Nanobody recognition of a SnoaL-like domain

The SnoaL-like domain-containing protein from Actinomycetes posed a problem of mixed chemistry. At the site considered here, helices and strands brought aromatic and aliphatic side chains together with charged ones, while neighbouring loops offered backbone groups for hydrogen bonding. A binder had to cover the nonpolar surface while compensating the polar groups that it shielded from water.

Target sequence: MTEKDMKALVERMYAAAMAGDVDAVDEIFAPGFYSHPMGTTGVEAVKNAWREILARYPELRVEADQMVAEGDTVAVRASVYPRPGADGEPAALLEMMRVEDGRIAELWAASNVSLR

Starting nanobody: QVQLQESGGGLVQPGGSLRLSCAASGFTFSDYYMNWVRQAPEKGLEWVSAISDNGGNTYYKDSVKGRFTVSRDNAKNTLYLQMNSLKPEDAAQYYCAKYELTSVGLILYRGQGTQVTVSS

This is the structural model for those sequences.
């Protein structure tokens, strides 16, 4: 898988998450996907998370500002845009994803995104 | 490194009042919405209240509106919950909490909690 293909997969992941498109999760994530931030294995936790995030924050917007790829791994610096009542700068989201067989197999995250 | 320490719980009679406090450290407190959540025995976590980073907006679960008041003092890195007209159903372990968004979930940070008991 090329760097271009891996970056496209990650962009597809963010777009699907913002849309709450849980049907796309099986195409984007590996069946054995491991989430470091949540400590979970498998894709059902991702589907549940996307349902919860969309229900709570339907106006949430994530923009991938920069992506860098090395080997099988993509790192992303992203901006998360506003929630009602917040006037501050966009929050920063840093994520790193390992890609295996055309799907996201592993994810790490660091964030200062403040949610109600 | 995030540290949240709740205090101010105790035993009160129905109709009584308590003021909870939460001392925060290990993060920039004034950058975050803060939350109160609670857990009764054998129940899941229940969201109670939230307050915006500058304190300008407050939010409450319907069952506590008019009885509970959330506030914060960013100079002291402290979150407060004033609880008035307490009812037996308010009895729970109360936690100070913040959430962080990731693309695969919401990370909950909370303290050890403080117990609120309401009995006649």
């Amino acid at each position: 898988m090329t760097e271009k293909d891996m970056k496209a997969l990650v962009e597809r992941m963010y777009a699907a998450a913002m849309a709450g498109d849980v049907d796309a999760v099986d195409e984007i994530f590996a069946p054995g996907f491991y989430s470091h931030p949540m400590g979970t294995t498998g894709v059902e936790a991702v589907k549940n998370a996307w349902r919860e995030i969309l229900a709570r924050y339907p106006e949430l917007r994530v923009e991938a500002d920069q992506m860098v790829a090395e080997g099988d791994t993509v790192a992303v610096r992203a901006s998360v845009y506003p929630r009602p009542g917040a006037d501050g700068e966009p929050a920063a989201l840093l994520e790193m994803m390992r890609v295996e067989d055309g799907r996201i197999a592993e994810l790490w995250a660091a964030s200062n995104v403040s949610l109600r | 490194q995030v540290q949240l320490q709740e205090s101010g719980g105790g035993l009160v009679q129905p109709g009584g009042s308590l003021r909870l406090s939460c001392a925060a450290s290990g993060f920039t407190f004034s950058d975050y919405y803060m939350n109160w959540v609670r857990q009764a025995p054998e129940k899941g976590l229940e969201w109670v209240s939230a307050i915006s980073d500058n304190g300008g907006n407050t939010y409450y679960k319907d069952s506590v509106k008019g009885r509970f008041t959330v506030s914060r003092d960013n100079a002291k890195n402290t979150l407060y919950l004033q609880m008035n007209s307490l009812k037996p159903e308010d009895a729970a372990q109360y936690y100070c909490a913040k959430y962080e968004l990731t693309s695969v979930g919401l990370i909950l940070y909370r303290g050890q909690g403080t117990q609120v008991t309401v009995s006649s």

All structures were computed, and the effects on binding are estimates that no experiment has checked. Residues are numbered sequentially along each chain, without an antibody numbering scheme.

In the starting model, the nanobody's third complementarity-determining region (CDR3) made most of the contacts, through the stretch from E100 to I107. Its Y32 and Y33 in CDR1 and Y59 in CDR2 lay against the target's C-terminal tail, N112 to R116. Each mutant was compared with the parent sequence, meaning the best design up to that point.

1. S103→G, in CDR3, ranked worse than the parent sequence. The serine had rested against target M13 and Y14, hydrogen-bonding to target E95 through its side chain and to W50 and E95 through its backbone. With glycine the nanobody adopted a different pose, in which this residue paired with the backbone of target S111 and N112. Losing the hydroxyl and gaining flexibility probably loosened a polar anchor.

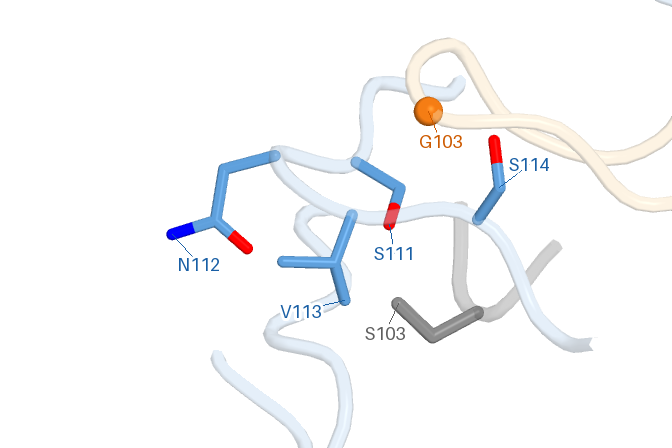
S103→G near target S111 to S114, with the old binder laid onto the new pose; the old side chain is gray, the new residue orange and the target's residues blue. These views use one predicted model apiece and draw its polar contacts as dashes; some don't hold up in repeat predictions, and the text doesn't count them.

2. Y32→S, in CDR1, left predicted binding about the same. The ring's contacts with target N112 and S114 gave way to a hydrogen bond to S114, and binder Y99 gained a backbone hydrogen bond with target L115. The new polar contacts may have offset the lost packing. The parent sequence kept its tyrosine.

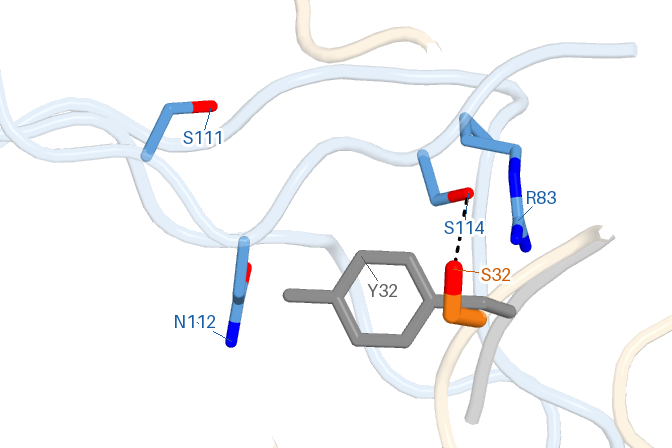
Y32→S beside target R83, S111, N112 and S114.

3. S103→M was predicted to impair binding. The mutant could not be placed reliably on the target, so its contacts were unknown. Methionine is longer than serine and, like glycine, has no hydroxyl to offer target E95. Together the two edits suggested a need for a small hydrogen-bond donor here.

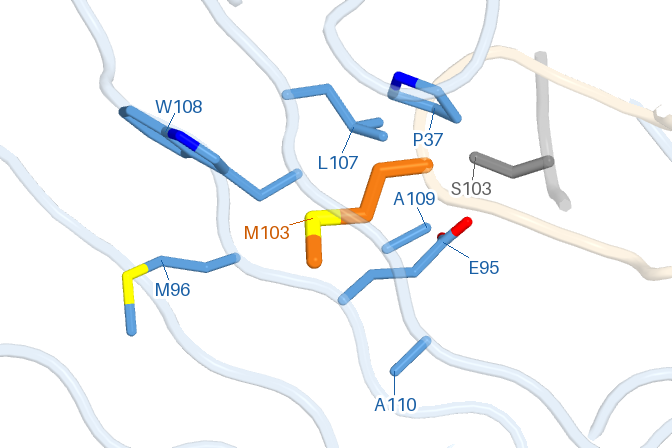
S103→M laid onto the earlier design's pose, near target P37, E95, L107 and A109.

4. G105→L, in CDR3, gave a far poorer predicted binder. The glycine had only grazed target M38, A49 and I53, and no dependable complex emerged with leucine. Sparse contact need not mean spare room: the larger residue may have crowded the site, or the loop may have required a backbone conformation accessible mainly to glycine.

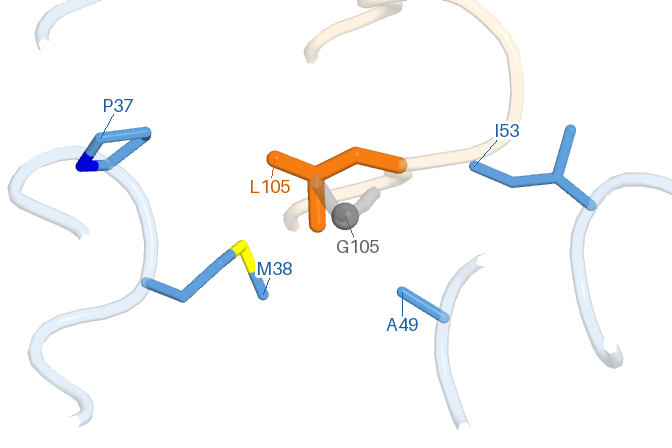
G105→L laid onto the earlier design's pose, among target P37, M38, A49 and I53.

5. L101→H, also in CDR3, was expected to hurt binding severely. Leucine had nestled among target I53, L60, V80, V113 and L115, with its backbone hydrogen-bonded to target S111. The position of the mutant was uncertain. A polar imidazole would probably shed water in this aliphatic cluster without finding partners for its nitrogens.

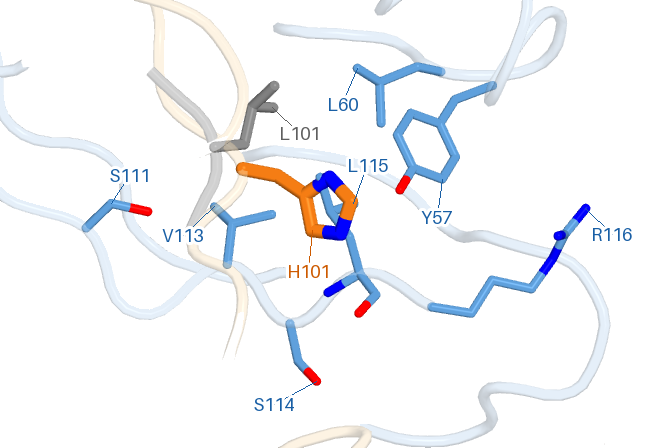
L101→H laid onto the earlier design's pose, with target Y57, L60, S111, V113 and L115.

6. E100→Y, in CDR3, was inferior by the score. Glutamate had leaned on target S111 without forming a salt bridge, and the tyrosine mutant yielded no trustworthy pose. Removing the charge was therefore not enough to help, at least with a large ring in its place, which may have fitted poorly.

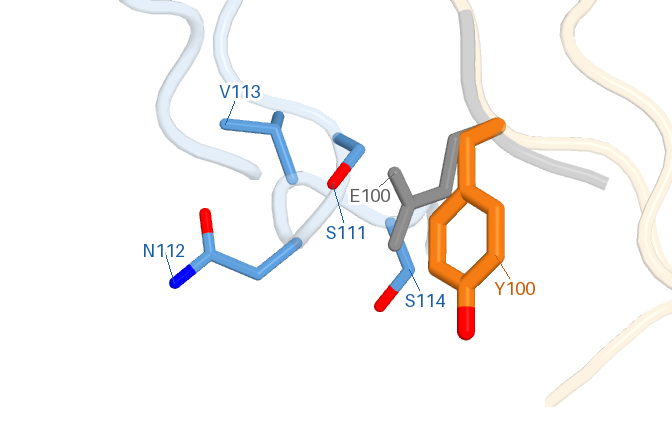
E100→Y next to target S111, N112, V113 and S114.

7. With Y59→I, in CDR2, the ranking hardly moved. Tyrosine had lain against target R116, whereas isoleucine met target R51 in a shifted pose, and binder L106 lost contact with target E52 and R56. The original tyrosine contact thus appeared replaceable, but the edit was not carried forward.

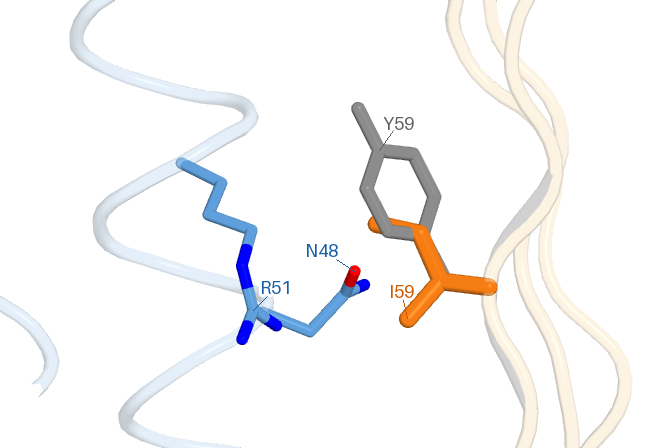
Y59→I near target N48 and R51, with the old binder laid onto the new pose.

8. N35→W, in CDR1, ranked worse. The asparagine had made only glancing contact with target L115 and R116, and the tryptophan mutant had no well-defined binding mode. The indole was plausibly too large for the space between the nanobody and the target's tail.

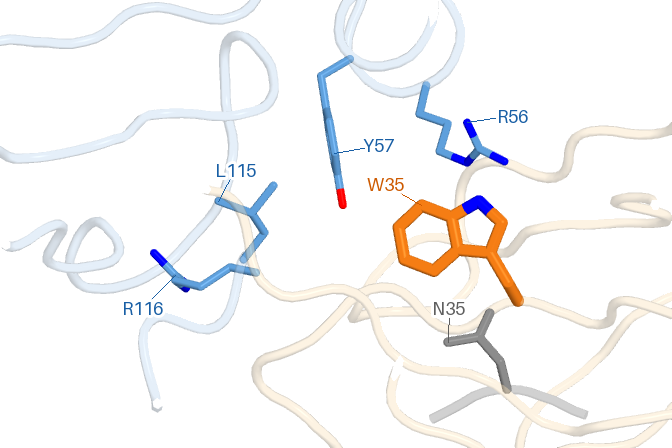
N35→W with target R56, Y57, L115 and R116.

9. E100→D produced a poorer predicted binder. The glutamate's contact with target S111 could not be compared with a new one, because the mutant's placement was unreliable. Aspartate keeps the charge but has one methylene fewer, so it may have offered less packing surface while holding the carboxylate closer to the loop backbone.

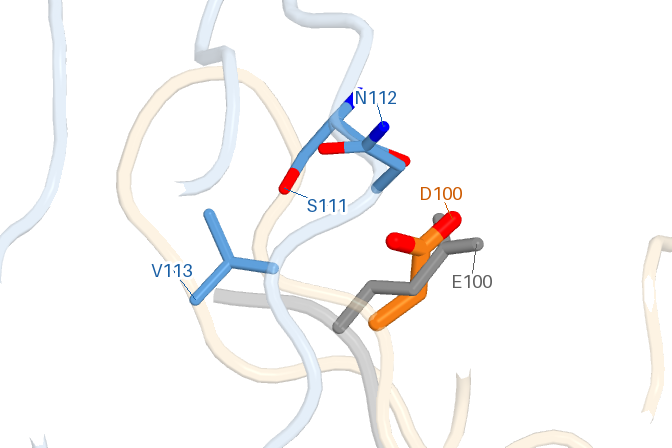
E100→D laid onto the earlier design's pose, beside target S111, N112 and V113.

10. V104→I, in CDR3, was predicted to impair binding greatly. Valine had occupied a hydrophobic pocket formed by target F29, F33, V46 and L107, and no convincing pose was found with isoleucine. Since both residues are nonpolar and branched at the beta carbon, the likeliest explanation was a pocket too snug for an extra carbon.

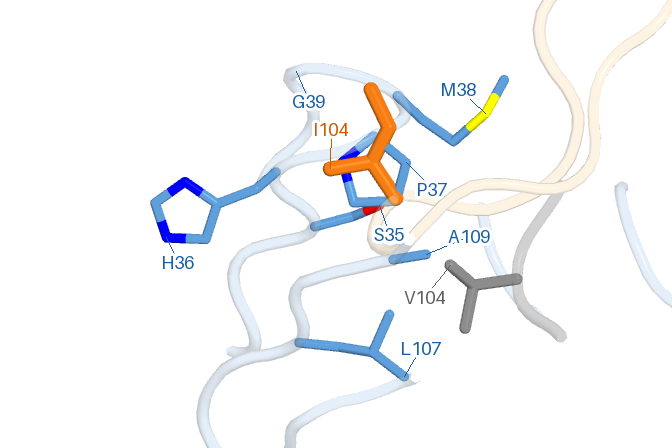
V104→I laid onto the earlier design's pose, near target S35, P37, M38, L107 and A109.

11. Y33→S, in CDR1, was expected to hurt. Tyrosine had covered target L115 and R116 and hydrogen-bonded to the backbone of target P84. Serine preserved the main-chain bond to target S114 and added a bond to the L115 backbone, but the ring's contacts disappeared, as did that of binder L106 with target R56. Unlike at position 32, a new hydrogen bond apparently could not replace the aromatic surface and reach.

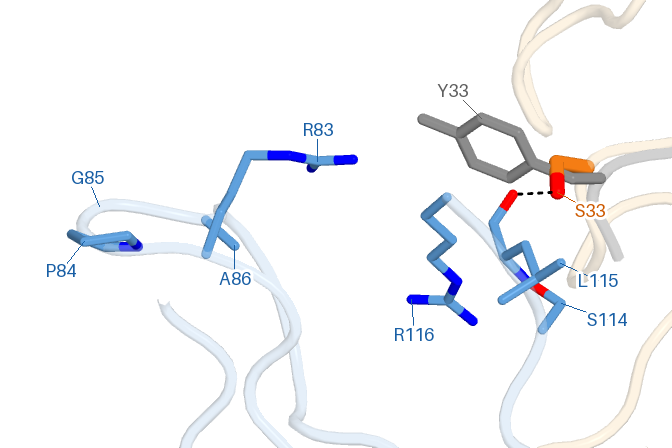
Y33→S with target R83 to A86 and S114 to R116.

12. E100→I was predicted to improve binding, and this mutant became the parent sequence. Isoleucine retained the contact with target S111 and also reached S114. Elsewhere, binder Y33 gained contact with target G85, binder A50 met target R116, and binder Y99 paired with the backbone of target L115. Given the results with tyrosine and aspartate, the position seemed to favor a nonpolar side chain of moderate size, which may have seated the nanobody more closely along the tail.

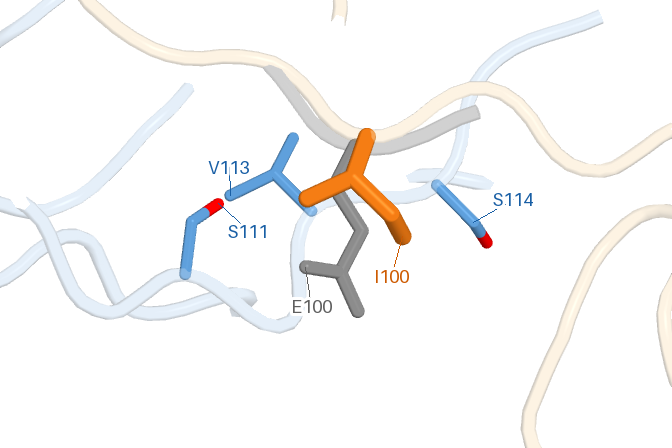
E100→I against target S111, V113 and S114.

13. V104→I, now made alongside I100, ranked far worse than the new parent sequence. This time a pose was obtained: isoleucine still touched target F29, V46 and L107, but exchanged F33 for M38. The contacts just gained by binder Y33, A50 and Y99 were all lost. A small misfit in the pocket appeared to spread across the interface, and valine was retained.

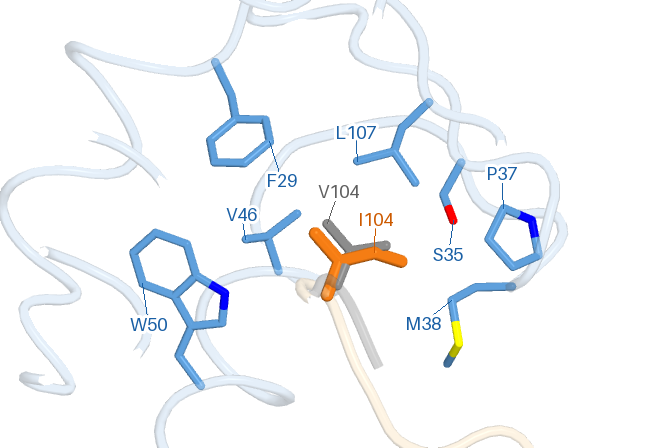
V104→I among target F29, M38, V46, W50 and L107.

14. L106→K, in CDR3, was superior by the score and joined I100 in the parent sequence. Leucine had contacted target E52, I53, R56 and Y57. Lysine formed a salt bridge with E52 and lay against target Y57 and L115, a fitting use of a hydrocarbon chain with a charged tip. The ion pair presumably outweighed both the nearby positive charge of target R56 and some lost packing, for binder I100 no longer met target S114, nor binder L101 target L60 and V80.

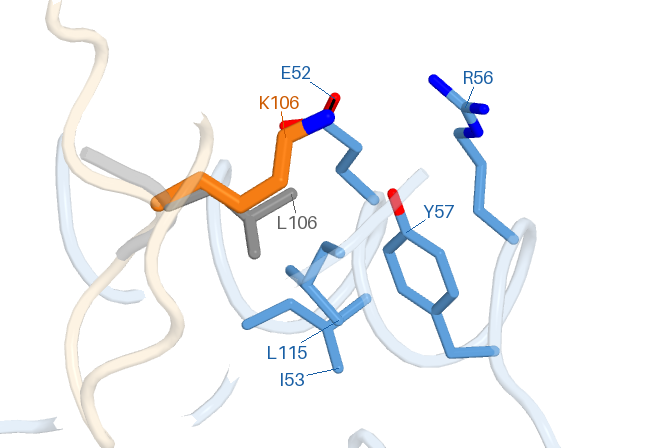
L106→K with target E52, I53, R56, Y57 and L115.

15. S52→H, in CDR2, made no appreciable difference to predicted binding. Serine had scarcely reached target G85, whereas histidine rested on it and hydrogen-bonded to its backbone. The contacts did not explain the absence of a gain, and the edit was not kept.

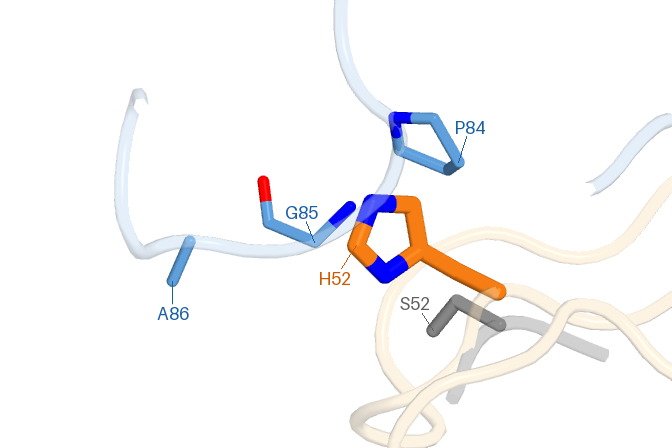
S52→H beside target P84, G85 and A86.

16. N35→W, made in the parent sequence carrying I100 and K106, gave a far poorer predicted binder. In this background the asparagine had hydrogen-bonded to the backbone of target L115 and pressed against R116. Tryptophan again left the complex without a reliable geometry. The edit probably now removed a useful polar contact as well as adding excess bulk.

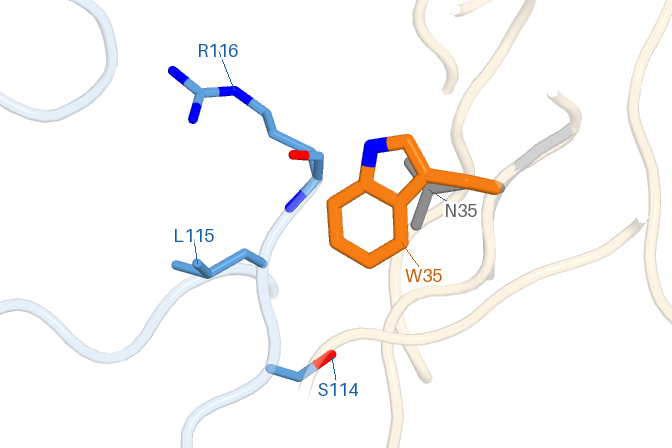
N35→W laid onto the earlier design's pose, near target S114, L115 and R116.

The best design overall carried E100→I and L106→K. It ranked far better than the starting nanobody, and its interface was predicted with confidence.

Final sequence: QVQLQESGGGLVQPGGSLRLSCAASGFTFSDYYMNWVRQAPEKGLEWVSAISDNGGNTYYKDSVKGRFTVSRDNAKNTLYLQMNSLKPEDAAQYYCAKYILTSVGKILYRGQGTQVTVSS

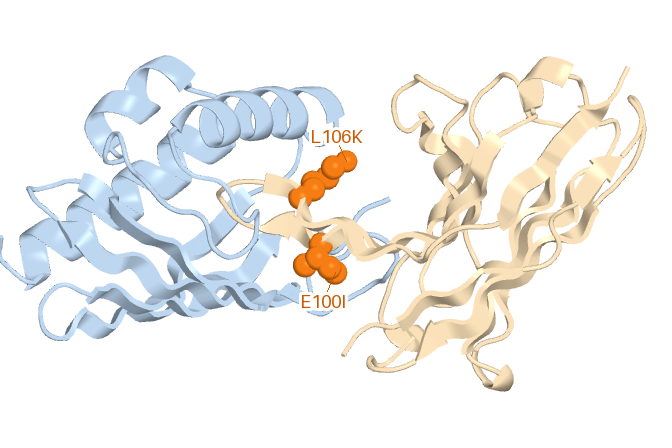
The whole final complex, with the target pale blue, the binder pale orange and the side chains changed by E100→I and L106→K as orange spheres.

The predictions favored a binder whose CDR3 matched the site closely in both size and polarity. Binder L101 supplied an aliphatic group for target I53, V113 and L115, and V104 fitted the pocket around target F29 and F33. Binder S103 offered a small hydroxyl to target E95, while position 105 did better as glycine than as leucine. On either side of this core, the preferred residues were a medium-sized hydrophobe at 100, beside target S111, and a long cation at 106, within reach of target E52. In CDR1, the ring of Y33 and the compact amide of N35 engaged the target's tail, supported by the backbone of binder Y99 in CDR3.

Binder positions 32, 52 and 59 each tolerated the one replacement tried, without predicted benefit. The changes that the predictions disfavored were added bulk at 35, 104 or 105, a polar ring at 101, loss of the serine at 103 or of the ring at 33, and an acid or a large aromatic at 100.